# Binder edits at the surface of an archaeal EMAP domain protein

Target, an archaeal EMAP domain protein: MDLRVGRVETAEGIDDADDLARLEVDIGVETRQIVAGIKQLHDLDAVEGQKIVVVANLEQTELFGYKSNGMVLAAGDQADLLTTHEDAKPGERVR

Starting binder, a 63-residue miniprotein: SNFFAMQKAMTEALLDVENKKDGDYDIDDFTVKLVRNDDGSVTITVTDKDSGETEERKLLPPQ

Here is the predicted structure of the unmutated complex.
Amino acid sequence: MDLRVGRVETAEGIDDADDLARLEVDIGVETRQIVAGIKQLHDLDAVEGQKIVVVANLEQTELFGYKSNGMVLAAGDQADLLTTHEDAKPGERVR
Amino acid sequence: SNFFAMQKAMTEALLDVENKKDGDYDIDDFTVKLVRNDDGSVTITVTDKDSGETEERKLLPPQ
């Protein structure tokens, strides 16, 4: 499984979905759209600019008409987003 | 809609894939099916036991 540090460049709720947001995520070599179930659990404006951890080797899928090319890792019932403590950069591998 | 709970089940299956054989598993309110394909990919299907709603993801071989 290929886990990478990403940075959320944009986060926008999907209007017709109560719980879905679409994220544009910089993973170093490219920016990807990822659909995540975090709309009701996070302030999306506060998610923008944050580093996250992404599963990078999933086959692309489509949710509510939007491409999802990865998965964001979260912990617990409040979807606390996994991140790096200090200076890890977009595209760095989680070992 | 309980998409977050379905993503949690998918994430749990993905993180534990190396410790599981092909087959059906239960994670909370979901049935999880794991199938290793001939090309080295792994197909994971999560099904909500109550609604029958299903999500499928394919973990690609590392390169």

In the starting model, the binder's first helix lay across target residues including Met1, Gly37, Leu41, Met71 and Asp77. Its fourth strand and the following loop ran alongside target residues 57 to 61. All structures and outcomes were computed, and none was measured. Each step was compared with the parent sequence, the best design up to that point.

## 1. Leu15Val and Arg57Pro

Binder Leu15 touched target Met1, while binder Arg57 lay against target Leu58 and Thr61 and hydrogen-bonded to the Gly70 backbone. The edits were predicted to render the binder far less potent than the parent sequence. No reliable pose emerged. Proline lacks an amide hydrogen and may have distorted the strand, though valine could also have contributed.

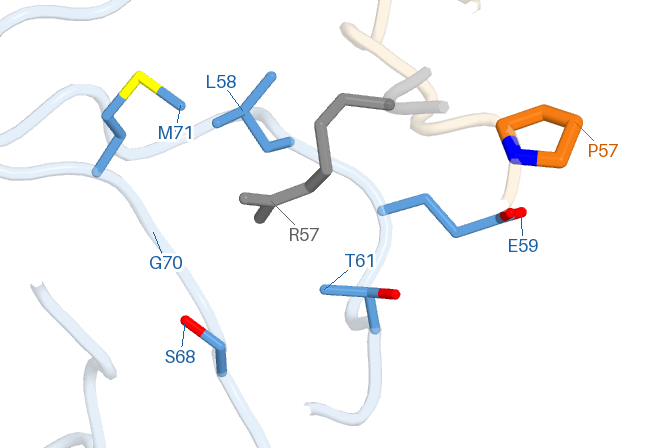
Arg57Pro laid onto the earlier pose near target Leu58, Thr61 and Gly70, with the old side chain gray, the new one orange and target residues blue. The close-ups each come from a single predicted structure, whose polar contacts are dashed; only those that persist from model to model count as bonds in the text.

## 2. Phe4Leu and Lys58Ile

Binder Phe4 contacted target Leu41, Asp77 and Ala79, and binder Lys58 paired its backbone with target Glu59. In the model, the edits left binding about the same, and the parent sequence stayed. Leu4 reached only Leu41, while Ile58 kept the pairing, which needs no particular side chain.

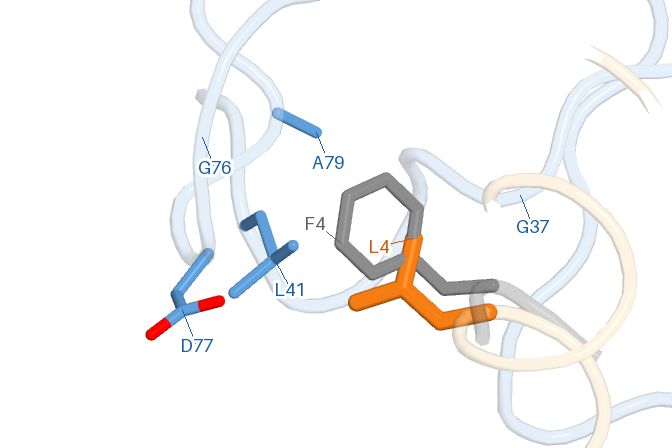
Phe4Leu beside target Leu41, Asp77 and Ala79.

## 3. Phe3Tyr and Leu60Asn

Binder Phe3 rested on target Leu20, Gly37 and Leu63. Binder Leu60 covered target Asn57 to Glu59 and made backbone hydrogen bonds to Asn57. The prediction placed the variant about level with the parent sequence, which was retained. Tyr3 contacted target Asp19, Leu20 and Phe64. Asn60 kept the hydrogen bonds without the packing, suggesting that the backbone mattered more there.

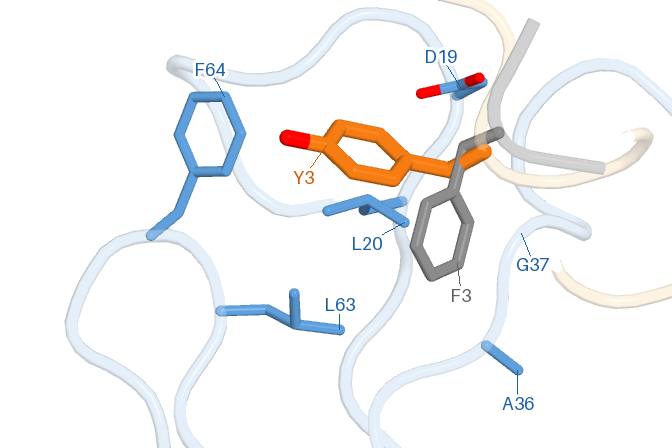
Phe3Tyr among target Asp19, Leu20, Leu63 and Phe64.

## 4. Leu14Asn and Leu60Val

Binder Leu14 sat against target Leu58 and Met71, and binder Leu60 against target Asn57 to Glu59. The edits were expected to make the binder far less potent. The model could not place it with confidence. A polar amide on a hydrophobic patch was a plausible cause, but its effect was not separated from that of valine.

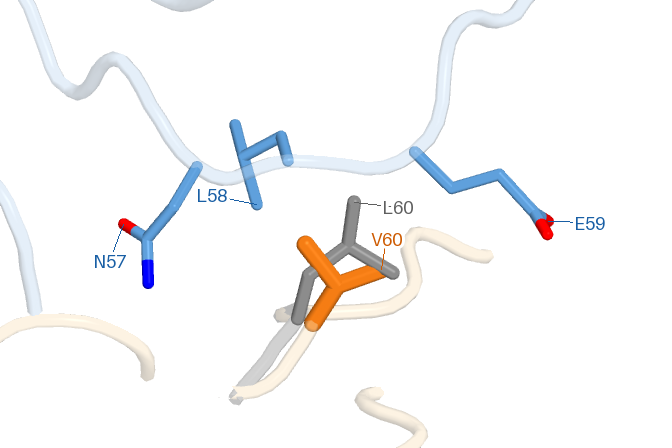
Leu60Val near target Asn57, Leu58 and Glu59.

## 5. Lys8Pro and Leu15Met

Binder Lys8 formed a salt bridge with target Asp77, and binder Leu15 met target Met1. Modelled binding appeared no better or worse, so neither edit was kept. Met15 still reached Met1, whereas Pro8 had no stable partner. The salt bridge therefore seemed dispensable, although the contacts did not explain how a helix proline was tolerated.

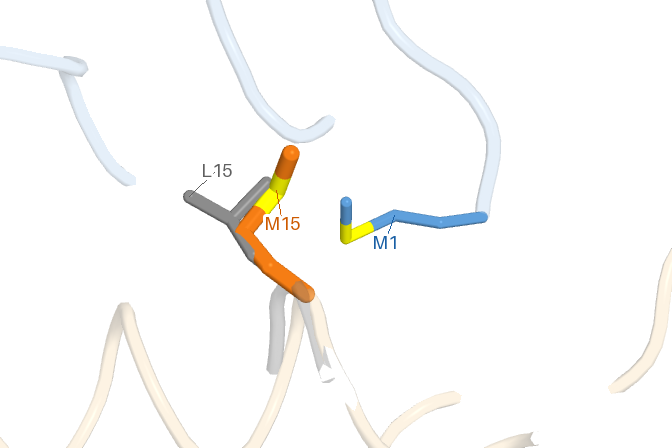
Leu15Met beside target Met1.

## 6. Leu14His and Leu60Ile

Binder Leu14 contacted target Leu58 and Met71, while binder Leu60 lay along target Asn57 to Glu59. Computed binding fell far below that of the parent sequence. His14 kept its partners, and Ile60 lost only Leu58. These small differences hardly explained the drop, though histidine's polar ring may have suited the nonpolar surface poorly.

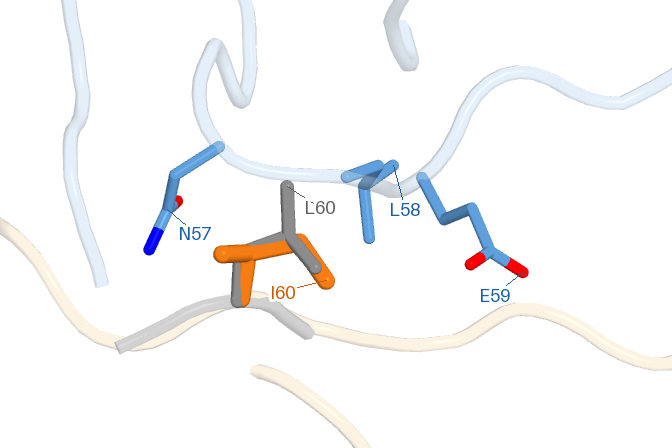
Leu60Ile alongside target Asn57, Leu58 and Glu59.

## 7. Gln7Tyr and Leu14Trp

Binder Gln7 hydrogen-bonded to the backbone of target Gly37, and binder Leu14 touched target Leu58 and Met71. The model indicated a far less potent binder. Tyr7 leaned on Met71 without the hydrogen bond, and Trp14 additionally reached target Met1. The extra nonpolar contact apparently did not offset the lost bond or the strain of fitting bulky rings.

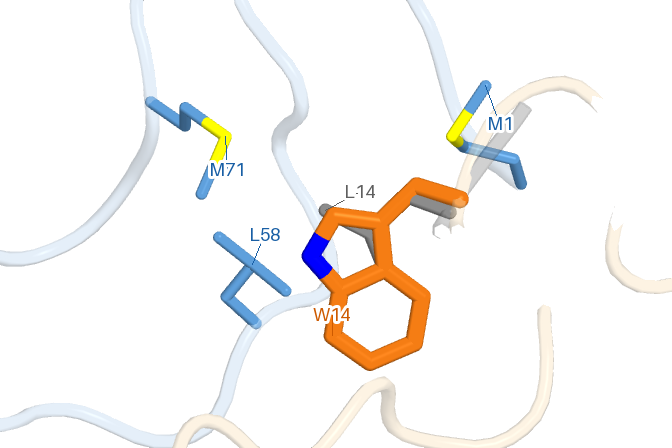
Leu14Trp against target Met1, Leu58 and Met71.

## 8. Phe3Met and Thr11Leu

Binder Phe3 contacted target Leu20, Gly37 and Leu63, while binder Thr11 only grazed target Met71 and Leu73. In the model, the edits improved binding, and the variant became the parent sequence.

Leu11 settled onto Met71 and Leu73, probably covering hydrophobic surface that threonine was too short to bury. Met3 lay against target Asp19 and Leu20. Binder Phe4 gained a backbone hydrogen bond to Asp19, and binder Gln7 gained a bond to the target Val35 backbone, suggesting a closer helix fit. Neither edit was tested alone.

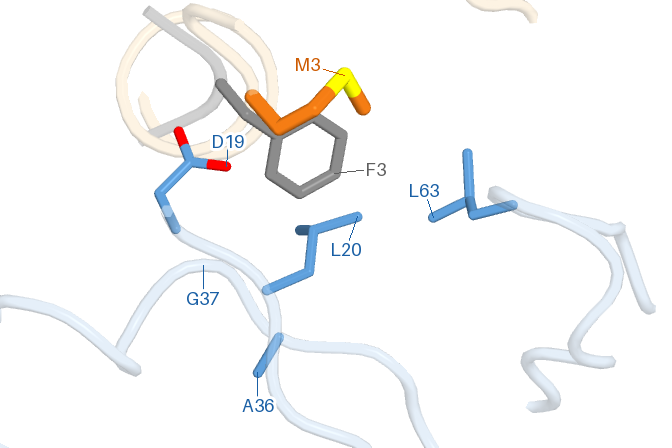
Phe3Met near target Asp19, Leu20, Gly37 and Leu63.

## 9. Gln7Asn and Leu14Tyr

Binder Gln7 now bonded to the backbones of target Val35 and Gly37 and touched Ala36 and Met71. Binder Leu14 contacted target Leu58. Predicted binding placed the variant far below the parent sequence. Tyr14 kept Leu58, but Asn7 lost the hydrogen bonds and scarcely reached Met71. Being one methylene shorter, asparagine probably could not span the gap.

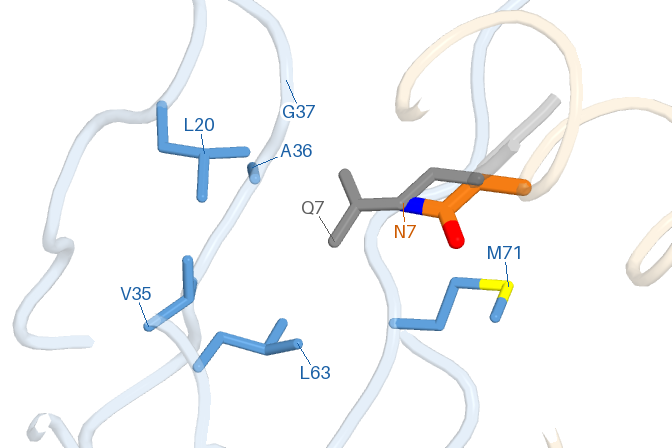
Gln7Asn near target Val35, Ala36, Gly37 and Met71.

## 10. Met3Phe and Met10Phe

Binder Met3 touched target Asp19 and Leu20, and binder Met10 touched target Met71. The edits were predicted to make the binder far less potent. Phe3 regained its original packing and Phe10 stayed on Met71, but the helix lost its hydrogen bonds to target Asp19 and Val35. The rigid rings may have prevented the fit that flexible methionines allowed.

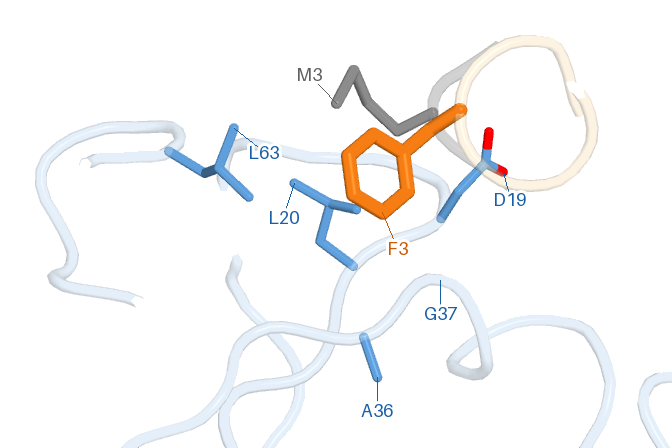
Met3Phe among target Asp19, Leu20, Gly37 and Leu63.

## 11. Phe4Tyr and Glu56Thr

Binder Phe4 lay among target Gly37, Leu41, Asp77 and Ala79, while binder Glu56 just brushed target Thr61. Modelled binding improved, and both edits were carried forward.

Tyr4 kept that packing, added target Ala74 and hydrogen-bonded to the target Gly76 backbone. Its hydroxyl plausibly satisfied a polar group that phenylalanine could not. Thr56 remained peripheral, but threonine favors strands and may also have helped. Binder Lys58 gained a salt bridge with target Glu59.

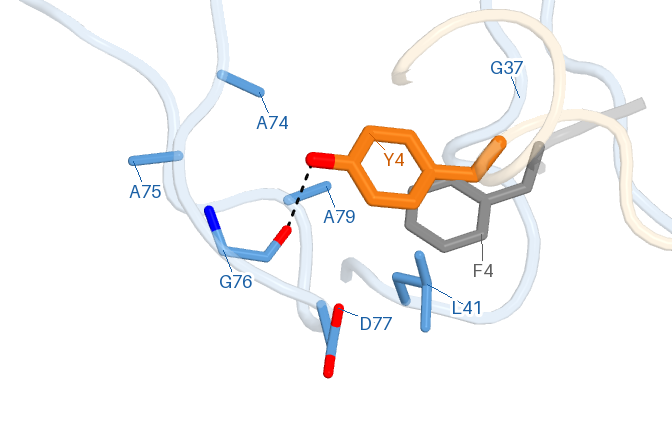
Phe4Tyr among target Leu41, Ala74, Gly76, Asp77 and Ala79.

## 12. Leu59Tyr and Leu60Ser

Binder Leu59 and Leu60 both contacted target Asn57 and Leu58, with Leu60 also touching Glu59. The calculation placed the variant far below the parent sequence. Tyr59 reached target Met1 and bonded to its backbone, while Ser60 kept only backbone bonds. The salt bridge to Glu59 and binder Arg57's bond to target Gly70 disappeared. Since Asn60 had been tolerated without packing, displacement of the strand by tyrosine was one possible explanation.

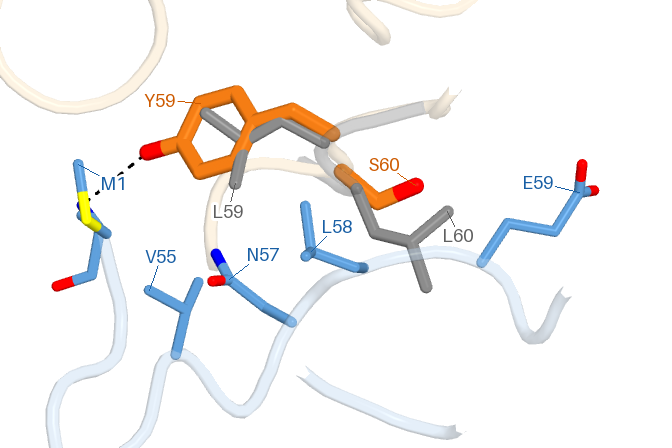
Leu59Tyr and Leu60Ser near target Met1, Asn57, Leu58 and Glu59.

## 13. Lys8Gln and Leu15Phe

Binder Lys8 formed its salt bridge with target Asp77, and binder Leu15 touched only target Met1. The edits were predicted to render the binder more potent, and the variant became the parent sequence.

Phe15 extended across target Met1, Leu3 and Leu73, apparently filling a hydrophobic patch that leucine had only partly covered. Gln8 exchanged the salt bridge for a hydrogen bond to the target Ala74 backbone. Either could have contributed, and the gain came despite binder Arg57 losing its bond to target Gly70.

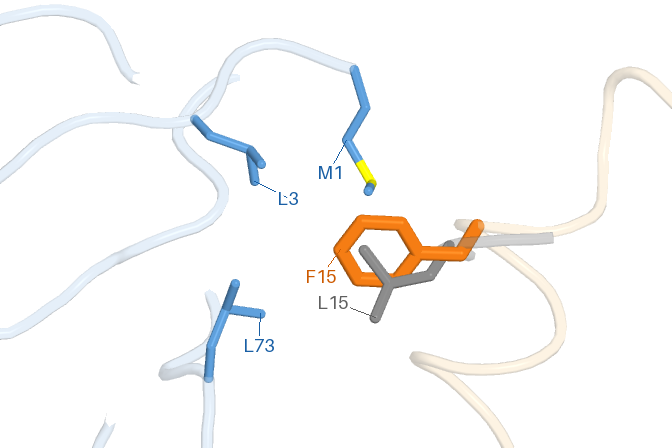
Leu15Phe against target Met1, Leu3 and Leu73.

## 14. Arg57Ala and Leu60Ser

Binder Arg57 lay against target Leu58 and Thr61, and binder Leu60 spanned target Asn57 to Glu59. In the model, the edits left binding far worse. Ala57 hardly reached Leu58, which also lost contact with binder Leu14. Ser60 retained its backbone bonds but touched only Asn57. Shortening both side chains probably left target Leu58 poorly covered.

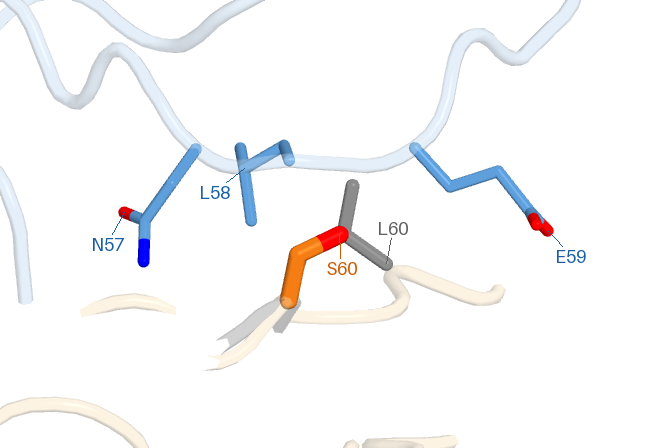
Leu60Ser beside target Asn57, Leu58 and Glu59.

## 15. Leu11Ala and Leu59Val

Binder Leu11 contacted target Met71 and Leu73, while binder Leu59 contacted target Met1, Asn57 and Leu58. Computed binding fell below that of the parent sequence. Ala11 only skimmed its partners, Val59 kept just Leu58, and binder Phe15 lost target Leu3. The smaller residues likely buried less hydrophobic surface.

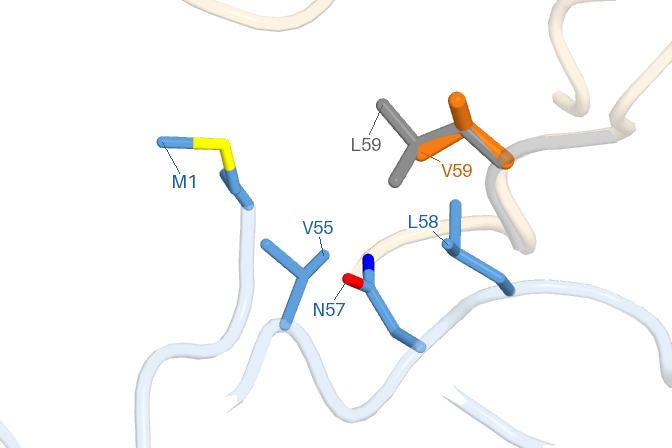
Leu59Val near target Met1, Asn57 and Leu58.

## 16. Leu11Ile and Arg57Ile

Binder Leu11 rested on target Met71 and Leu73, and binder Arg57 on target Leu58 and Thr61. The edits were expected to make the binder less potent. Ile11 kept its partners, but Ile57 contacted target Leu63 and Met71 instead. The helix picked up target Phe64 while losing hydrogen bonds to Asp19 and Ala74. Branching near the backbone may have shifted the fit unfavorably.

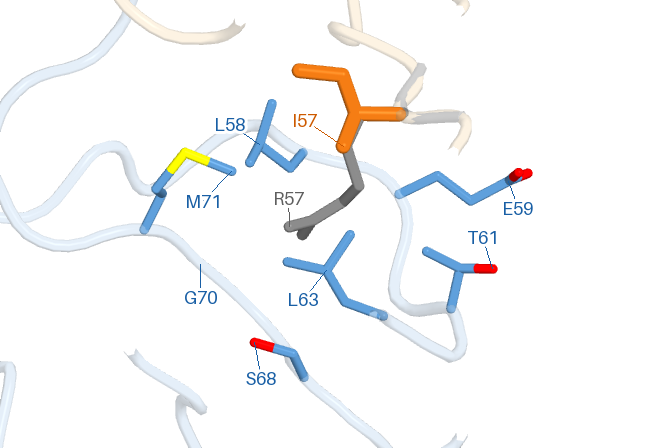
Arg57Ile among target Leu58, Thr61, Leu63 and Met71.

## 17. Phe15Tyr and Glu55Asp

Binder Phe15 covered target Met1, Leu3 and Leu73, whereas binder Glu55 made only glancing contact with target Leu63. Modelled binding worsened. Asp55 stayed marginal, and Tyr15 retained only Met1. Unlike at position 4, the hydroxyl found no hydrogen-bond partner on the target and probably kept the ring off the nonpolar patch.

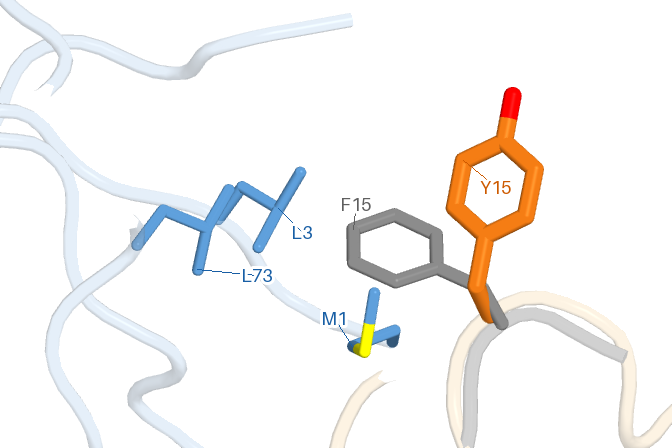
Phe15Tyr near target Met1, Leu3 and Leu73.

## 18. Gln7Ile and Glu55Phe

Binder Gln7 bonded to the backbones of target Val35 and Gly37, while binder Glu55 grazed target Leu63. The prediction placed the variant far below the parent sequence. Ile7 touched target Met71 and Phe55 settled against Leu63. Isoleucine cannot make glutamine's side-chain hydrogen bonds, and the new packing apparently did not compensate.

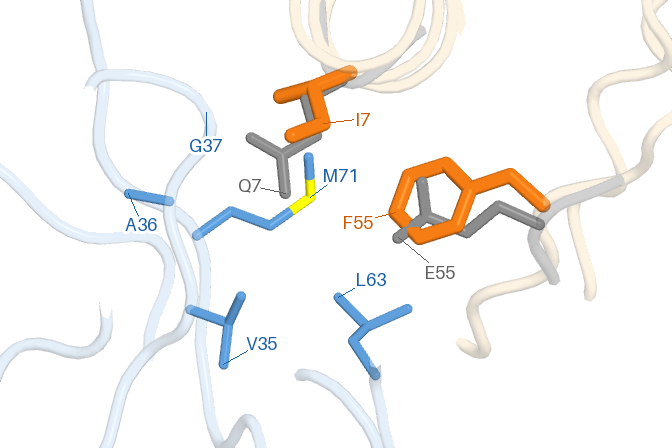
Gln7Ile and Glu55Phe near target Val35, Gly37, Leu63 and Met71.

## The best design

The best design came from step 13 and carried Phe3Met, Phe4Tyr, Lys8Gln, Thr11Leu, Leu15Phe and Glu56Thr. It was predicted to bind far better than the starting binder, with a confidently modelled interface.

Final sequence: SNMYAMQQAMLEALFDVENKKDGDYDIDDFTVKLVRNDDGSVTITVTDKDSGETETRKLLPPQ

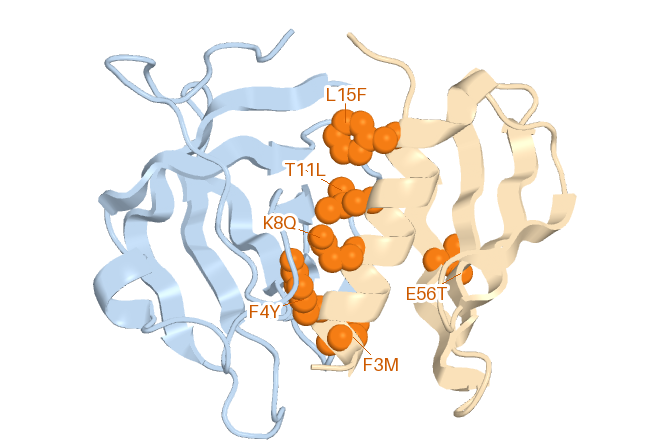
The final complex, with the target pale blue, the binder pale orange and side chains that differ from the start as orange spheres.

## What the predictions favor

Because edits came in pairs, these preferences are inferences. The predictions favored a hydrophobic helix face of binder Met10, Leu11, Leu14 and Phe15 over target Met1, Leu3, Leu58, Met71 and Leu73, with flexible Met3 beside target Leu20. They also favored polar groups able to reach the target backbone: binder Gln7 to Val35 and Gly37, Tyr4 to Gly76, and Gln8 to Ala74.

Along the strand and loop, the favored design paired the backbones of binder positions 58 and 60 with target Glu59 and Asn57. These positions tolerated some side-chain changes, while binder Arg57 and Leu59 supplied packing around target Leu58.

Every variant replacing binder Gln7, Leu14, Arg57 or Leu59 was predicted to bind worse. The predictions also argued against shrinking Leu11, adding a hydroxyl to Phe15, or placing phenylalanine at both positions 3 and 10. Added bulk appeared useful only where it filled open hydrophobic surface and preserved the helix's hydrogen bonds to the target backbone.